# Side-chain swaps in a minibinder against an oyster fucolectin-7-like protein

The starting design is an 87-residue minibinder that lays one strand alongside a strand of its target, a fucolectin-7-like protein from oysters (Ostreidae), possibly a single domain of it. All structures and effects on binding described here are computed, not measured.

Target: MISIYNPSYQHASNAVDDVTVCTDGLSTAHTKREFSPWIKIDLQDVFDVAEVLAYNRQDAFGLRLHDLLITVDGNHCGFFKGPAARGDRILFLCPSGSVGRYVKLMIQSAEGEEDILCVCELQVYVQLSEGSGWGIEKM

Starting design: MLIFLFEDGRWRVYDVDRDEDREITFAEMLRILVRIASEESSRRYPPRIRLRIRQSAGSQVFHLTLGDRSVDIRKDLRTGRVTITIR

The predicted pose of the binder on its target:
């Protein structure tokens, strides 16, 4: 078993496993109640982000997922109006060339309102390009 | 041949052929693994490499696939612990 200690995450989640079946707040990543809550995912390096797939919680609080904005290093990837149904799988197709290290999920709260951002799992699909350090060029 | 070592919170790579080692970052380790997996694939180029990053509340998994082989690098987000599984 190889281990690394990494204390740097700004929005650490309360959930402790990556199972795709989420039934309550104990098994989901969520924020506190706040205006326009967000979660930021560090991909550990710069990638060309093609798709983001968000898995919603499967309990009655699934409707908390609405007006969800996805950005890659501050640039628009996609938007989901919602509210989501329980267990929804929401696919975001980022524009071509969405290169970045941080994928941010944010609920765009209405004026004067607070929300709770809850996701069960996020899957990020990246493209490995020639010359980017993530692909191998053959001669 | 490369050997990856984790000691005292730091990653090192040992190049057996050159008898050299050096400290590397997590991101650099990922790049090396992608390169190795690509070089082990078919002699046809470019190799079909897919990288998927799964993020849940407690973990982040880098799932690298190359043909019939895969490498999973799981990072426990609470402790920072990393585990590597090669299939």
């Amino acid at each position: 078993m190889i281990s690394i200690y990494n204390p740097s995450y700004q929005h650490a989640s309360n959930a402790v496993d990556d199972v795709t079946v989420c039934t309550d707040g104990l098994s989901t990543a969520h924020t506190k109640r706040e205006f326009s809550p967000w979660i930021k995912i560090d991909l550990q390096d710069v990638f060309d982000v093609a798709e983001v797939l968000a898995y919603n919680r499967q309990d009655a609080f699934g409707l908390r997922l609405h007006d969800l904005l996805i950005t890659v290093d501050g640039n628009h990837c996609g938007f989901f109006k919602g509210p989501a149904a329980r267990g929804d799988r929401i696919l975001f197709l980022c524009p071509s060339g969405s290169v970045g290290r941080y994928v941010k999920l944010m609920i765009q709260s209405a004026e004067g309102e607070e929300d709770i951002l809850c996701v069960c799992e996020l899957q990020v699909y990246v493209q490995l390009s020639e010359g980017s350090g993530w692909g191998i060029e053959k001669m | 041949m490369l050997i990856f070592l984790f000691e005292d919170g730091r990653w090192r790579v040992y190049d057996v052929d050159r008898d050299e080692d050096r400290e590397i970052t997590f991101a650099e380790m990922l790049r090396i693994l992608v390169r190795i997996a690509s070089e082990e694939s078919s002699r046809r180029y470019p190799p079909r490499i897919r990288l998927r990053i799964r993020q849940s509340a407690g973990s982040q998994v880098f799932h690298l696939t190359l043909g019939d082989r895969s490498v999973d690098i799981r990072k426990d987000l609470r402790t920072g612990r990393v585990t590597i599984t090669i299939r």

In the binder's fourth strand, L51, I53 and Q55 form backbone hydrogen bonds with target V126, V124 and L122, while R54 makes a salt bridge with target E121. The binder's helix rests against target Q44, D45, W134 and I136, and its fifth strand reaches target D42 to Q44.

## T79N

Binder T79 lies in a loop with no lasting target contact. With asparagine there, predicted binding is essentially unchanged. The pose shifts, but N79 also stays clear of the target, and the starting design remains the current lead.

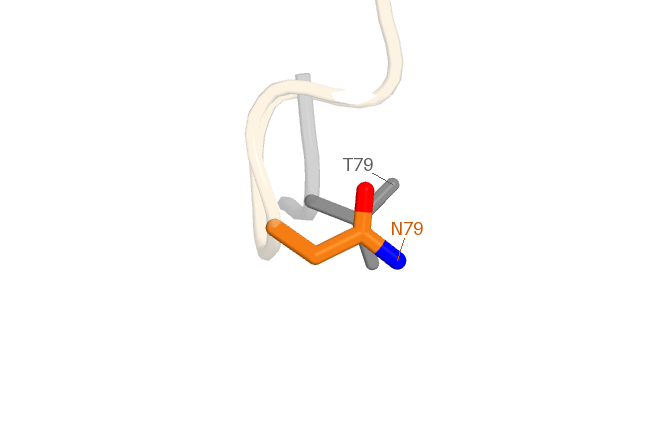
T79N, with no target residue near enough to draw; close-ups show old side chains in gray, new ones in orange and target residues in blue. Throughout, dashed lines are the polar contacts of just the one model drawn; some don't hold up in repeat predictions, and the text doesn't count them.

## R52L

Binder R52, in the fourth strand, lies against target Q123 and Y125. The leucine mutant is predicted to bind far more tightly and becomes the current lead. L52 touches the same residues, so a compact, nonpolar side chain probably covers the tyrosine ring better than a flexible, charged one.

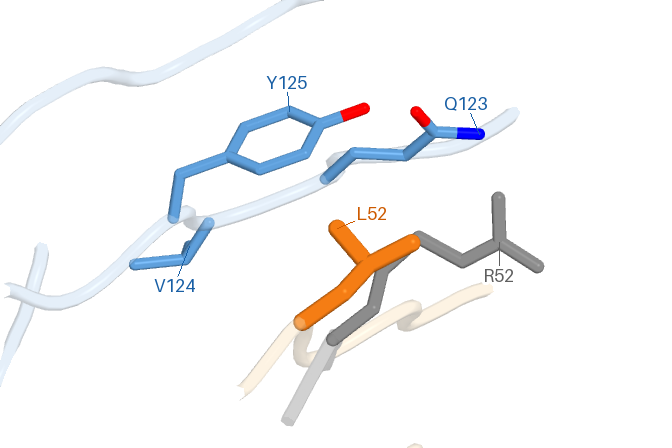
R52L with target Q123, V124 and Y125.

## A27F

In the binder's helix, A27 touches target D45 and hydrogen-bonds to it through the backbone. Phenylalanine makes predicted binding weaker, and the swap is dropped. F27 keeps those interactions and adds target F47 and W134, while binder I53 also meets F47. The added contacts do not explain the loss, though the rigid ring may fit awkwardly.

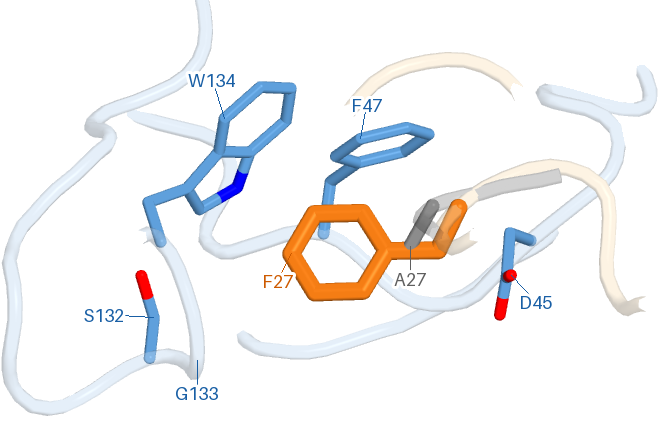
A27F with target D45, F47 and W134.

## A27F/I53D

The same helix swap, at the contact with target D45, is paired with aspartate at binder I53, which touches target L43 and pairs with V124. This mutant is predicted to bind far more weakly and has no reliable pose. Since A27F alone costs less, burying a charge in a nonpolar patch probably adds to the damage.

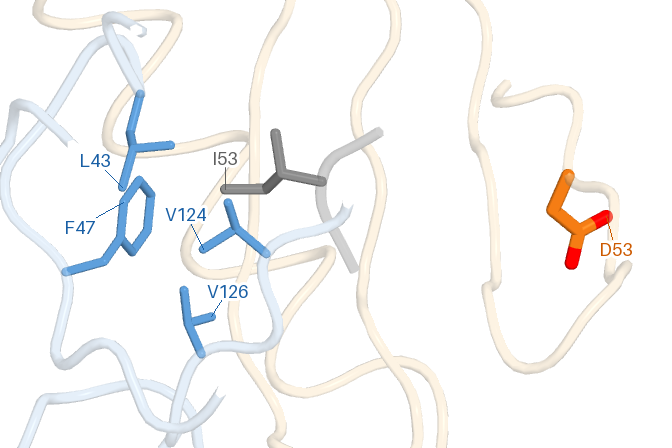
I53D, overlaid on the earlier pose, with target L43, F47, V124 and V126.

## E39Q

Binder E39, in the helix, has no persistent target partner. Glutamine leaves predicted binding about level, and the current lead stands. The pose moves, but Q39 finds no partner either, suggesting that this charge matters little.

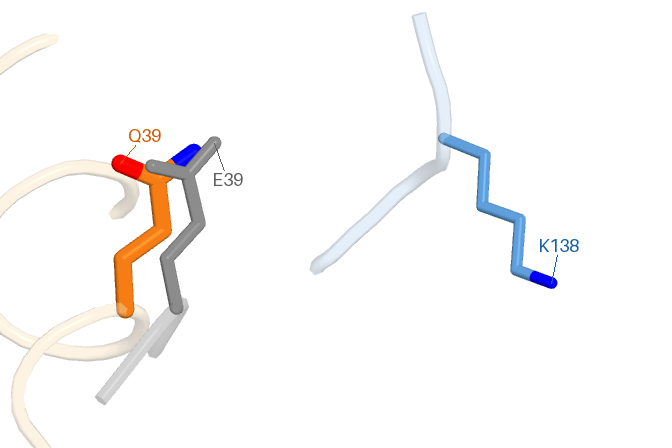
E39Q with target K138.

## P46E/L77R

Both swaps fall in binder loops, where P46 rests on target I136 and L77 grazes target Y5. Predicted binding is far weaker, and the pair is discarded. The mutant cannot be placed with confidence. Each swap puts a charge in place of a nonpolar residue, and either could be responsible.

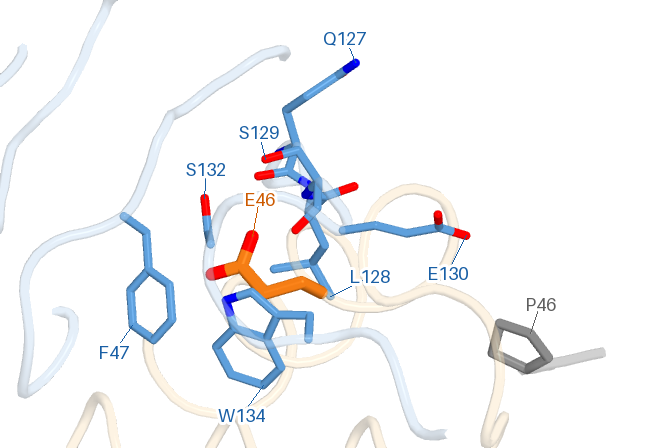
P46E, overlaid on the earlier pose, with target F47, L128, E130 and W134.

## R31E/L52S

Binder R31 hydrogen-bonds to the backbone of target S132 and lies against G133 and W134, while binder L52 covers target Q123 and Y125. The mutant is predicted to bind far more weakly, with no dependable pose. Serine is probably too small to cover the tyrosine, although the charge reversal in the helix may matter as much.

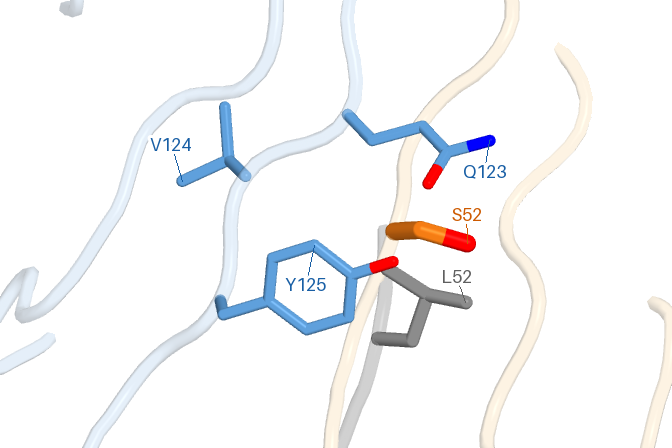
L52S with target Q123, V124 and Y125.

## S38E/R48Q

Binder S38, in the helix, touches target I136, and the loop residue R48 has no regular contact. Together the swaps give stronger predicted binding, making this the current lead. E38 loses its target contact and Q48 only brushes target L128. In the shifted pose, binder I49 gains a backbone hydrogen bond with L128 and binder R31 meets target G135 and I136, while binder A27 packs less on target D45. Longer strand pairing may explain the gain, but neither swap can be credited alone.

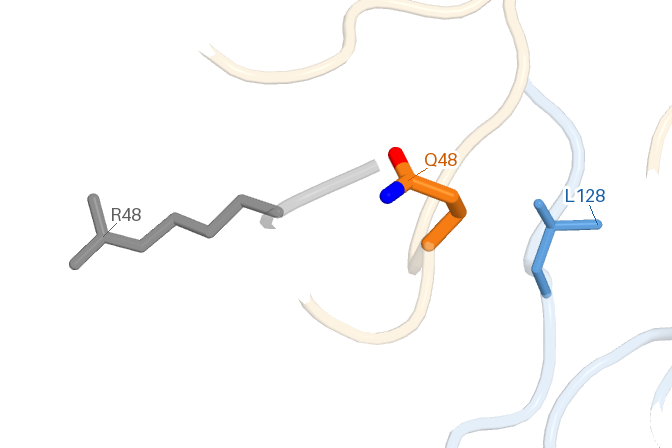
R48Q with target L128, the old binder overlaid on the new pose.

## Q48G/I53L/R81P

Binder Q48 brushes target L128, binder I53 sits on target L43 and F47 while pairing with V124, and binder R81 makes no lasting contact. Predicted binding is weaker, so the current lead is kept. The binder docks differently: G48 skims target Y125 to Q127, and L53 skims target I41 to L43 and L122, without the V124 bond. Leucine favors strands less than isoleucine does, but the flexible glycine or the proline in the seventh strand could also disturb the fit.

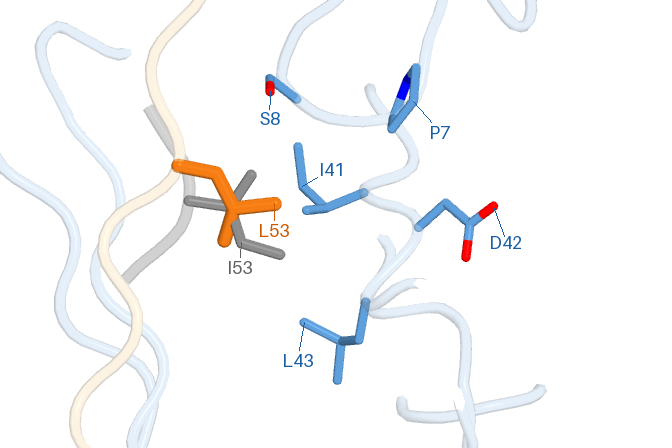
I53L with target I41, D42 and L43, the old binder overlaid on the new pose.

## R54N/I84V

Binder R54 lies along target E121 and Q123, forming a salt bridge with the glutamate; binder I84 has no stable target contact. This mutant is predicted to bind far more weakly and is set aside. N54 keeps both neighbors but offers E121 only a hydrogen bond. As the pose shifts, binder R31 leaves target G135 and I136, and binder L30 meets target L128. The lost charge pair is the likeliest cause, though I84V is not tested separately.

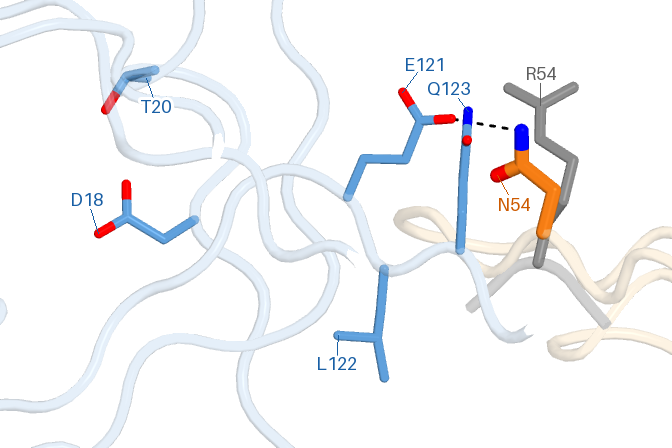
R54N with target D18, E121 and Q123.

## E7D/I36K/I49T

Of these binder residues, only I49 engages the target, through its backbone bond with L128. Predicted binding is far weaker, and none of the swaps is kept. T49 retains the bond, and D7 and K36 make no steady contact. The shifted pose separates binder F26 from target Q44 and binder R31 from target I136, though binder A27 settles back on target D45. These contacts do not identify the harmful swap.

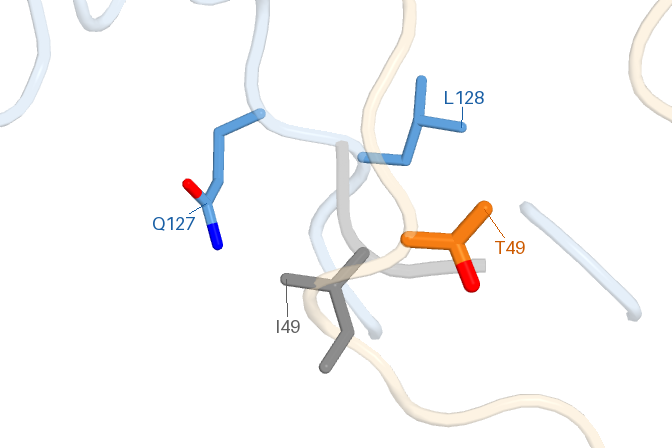
I49T with target Q127 and L128.

## K75L

Binder K75, in the sixth strand, just reaches target Q44. The leucine mutant is predicted to bind more tightly and becomes the current lead. L75 itself still only grazes Q44, but the pose shifts so that binder W11 packs against and hydrogen-bonds to that glutamine. Binder V34 also meets target W134, while binder R31 and F62 lose target G135 and L43, respectively. The benefit seems indirect, perhaps through a better seat for Q44.

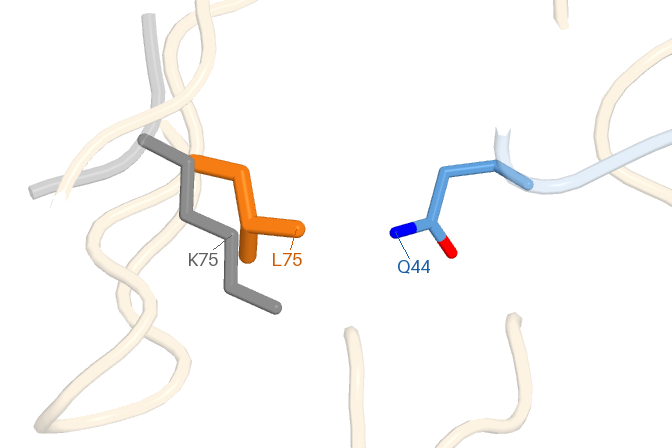
K75L with target Q44.

## Q48F/I49M/T79Y

In the binder's loops, Q48 brushes target L128, I49 rests on target L128 and W134, and T79 makes no regular contact. Predicted binding is far weaker, leaving the current lead in place. The new side chains make only glancing contacts: F48 with target Q127, M49 with V126 and L128, and Y79 with S3. Binder F62 regains target L43, but the shift pulls binder W11 off target Q44 and loosens binder R54 from target E121, which may account for the loss.

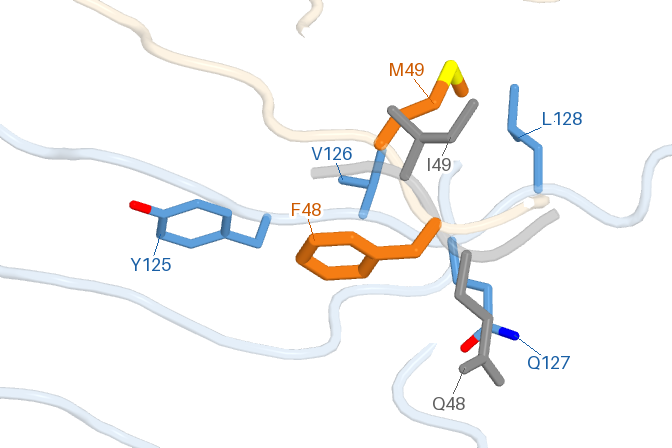
Q48F/I49M with target Y125 to L128, the old binder overlaid on the new pose.

## A27L/I49Q/S59R

Binder A27 has its backbone bond to target D45, binder I49 rests on target L128 and W134, and binder S59 has no lasting partner. The mutant is predicted to bind more tightly and takes over as the current lead. L27 keeps the bond and packs against target D45 and F47, which binder L30 now leaves. Q49 trades its packing for a backbone bond with L128, and R59 stays free. Leucine may fit where phenylalanine is too bulky, but its contribution is not isolated.

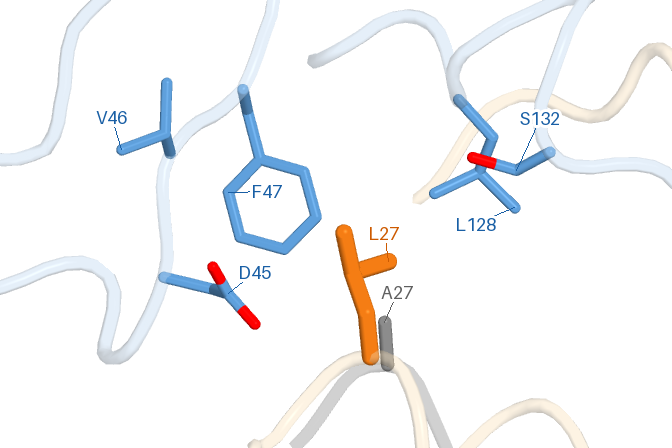
A27L with target D45, V46 and F47.

## L30E/I53S/S56W

Binder L30 now has no steady target contact, binder I53 sits among target L43, F47 and V126 while pairing with V124, and binder S56 grazes target L26 and C120. Predicted binding is far weaker, and no credible pose emerges. Serine probably leaves the nonpolar patch unfilled, although a charge in the helix or a crowding tryptophan could contribute.

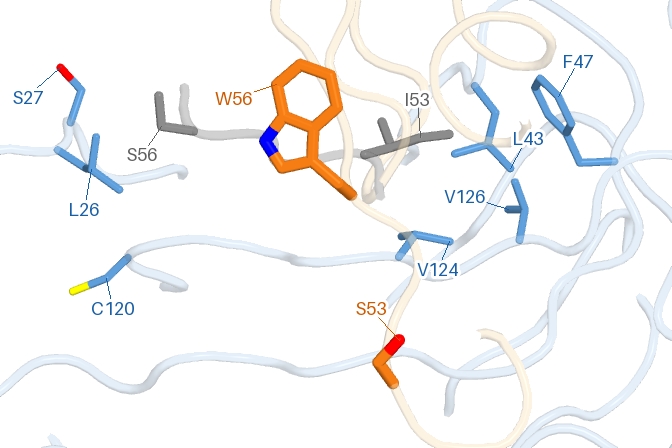
I53S/S56W, overlaid on the earlier pose, with target L26, L43, F47, C120 and V126.

## Q55L/A57I

Binder Q55 touches target I41 and pairs with L122, and the loop residue A57 skims target S27 and T28. The mutant is predicted to bind far more weakly and is not retained. L55 preserves both interactions and I57 presses on S27, but the pose shifts and binder I53 loses target V126. Extra bulk at this end may lever the strand out of place.

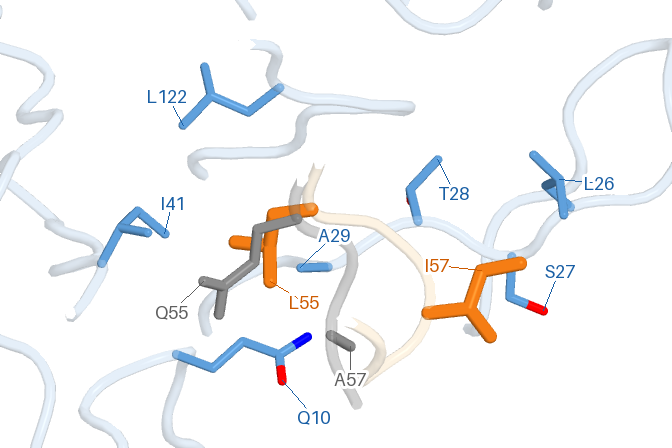
Q55L/A57I with target S27, T28, I41 and L122.

## L30M/P46E/Q55N

Binder L30 and P46 lack steady contacts in the current lead, while binder Q55 meets target I41 and L122. Predicted binding is weaker, and the swaps are dropped. M30 reaches target W134, E46 stays free, and N55 adds packing and a hydrogen bond at L122. Binder R54 trades target Q123 for D18, and binder W11 packs less on target Q44, though binder F62 and L75 gain contact nearby. This mixed picture does not explain the decline.

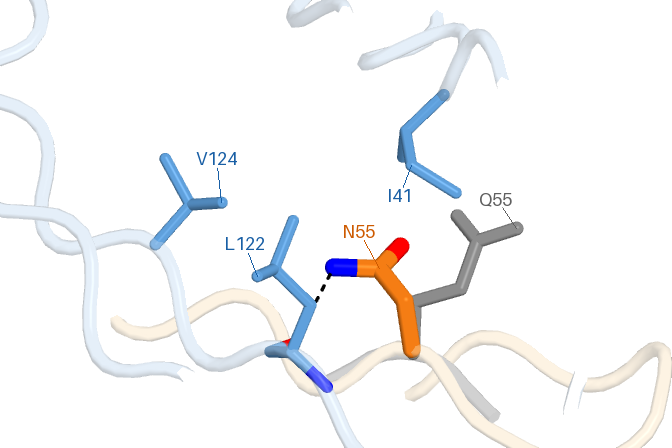
Q55N with target I41, L122 and V124, the old binder overlaid on the new pose.

## S56L/F62N

Binder S56 grazes target L26 and C120, and F62, in the binder's fifth strand, lies against target Q44. This mutant is predicted to bind far more weakly, with no trustworthy pose. Losing the ring may unseat Q44 or loosen the binder's fold, and leucine may crowd the end of the paired strand.

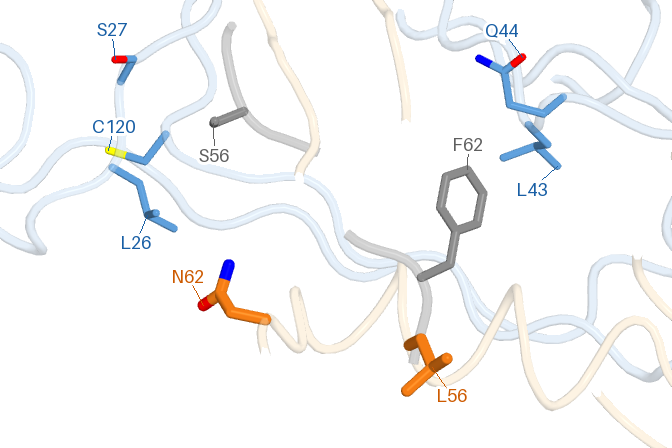
S56L/F62N, overlaid on the earlier pose, with target L26, L43, Q44 and C120.

## The final design and what the target asks of a binder

The best design carries A27L/S38E/R48Q/I49Q/R52L/S59R/K75L. It is predicted to bind far more tightly than the start, through a confidently modelled interface.

Final design: MLIFLFEDGRWRVYDVDRDEDREITFLEMLRILVRIAEEESSRRYPPQQRLLIRQSAGRQVFHLTLGDRSVDIRLDLRTGRVTITIR

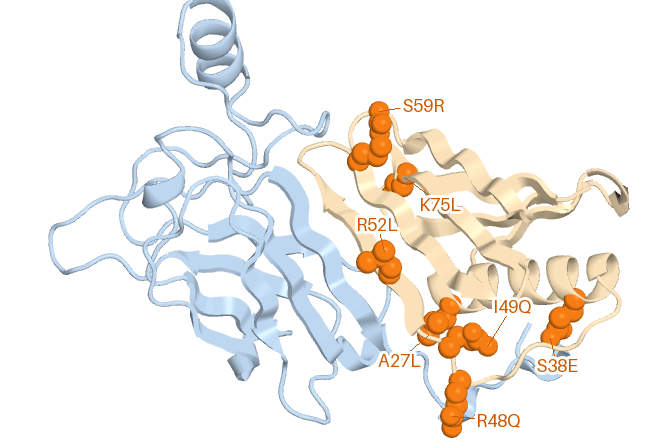
The final complex, with the target in pale blue, the binder in pale orange and the side chains that differ from the start as orange spheres.

The predictions favor a binder whose residues 49 to 55 pair with the target backbone from L128 to L122. Along that strand, they favor nonpolar L51 and I53 over the patch formed by target L43, F47 and V126, leucine at 52 against target Y125, and a positive charge at 54 for target E121. Of these, only the leucine at 52 is supported by a swap made alone.

Around the strand, the modelled interface encloses target Q44 with binder F6, W11, F26 and F62, apparently helped by leucine rather than lysine at 75. Binder L27 meets target D45 and F47, binder V34 and L64 cover target W134, and binder R31, I32 and R35 rest on target M139.

The predictions disfavor phenylalanine at binder position 27. On the less certain evidence of combined swaps, they also disfavor replacing I53 or Q55, small polar residues at 52, 54 or 62, glutamate at 31 or 46, and bulk at 56 or 57. Added contacts alone do not ensure stronger predicted binding.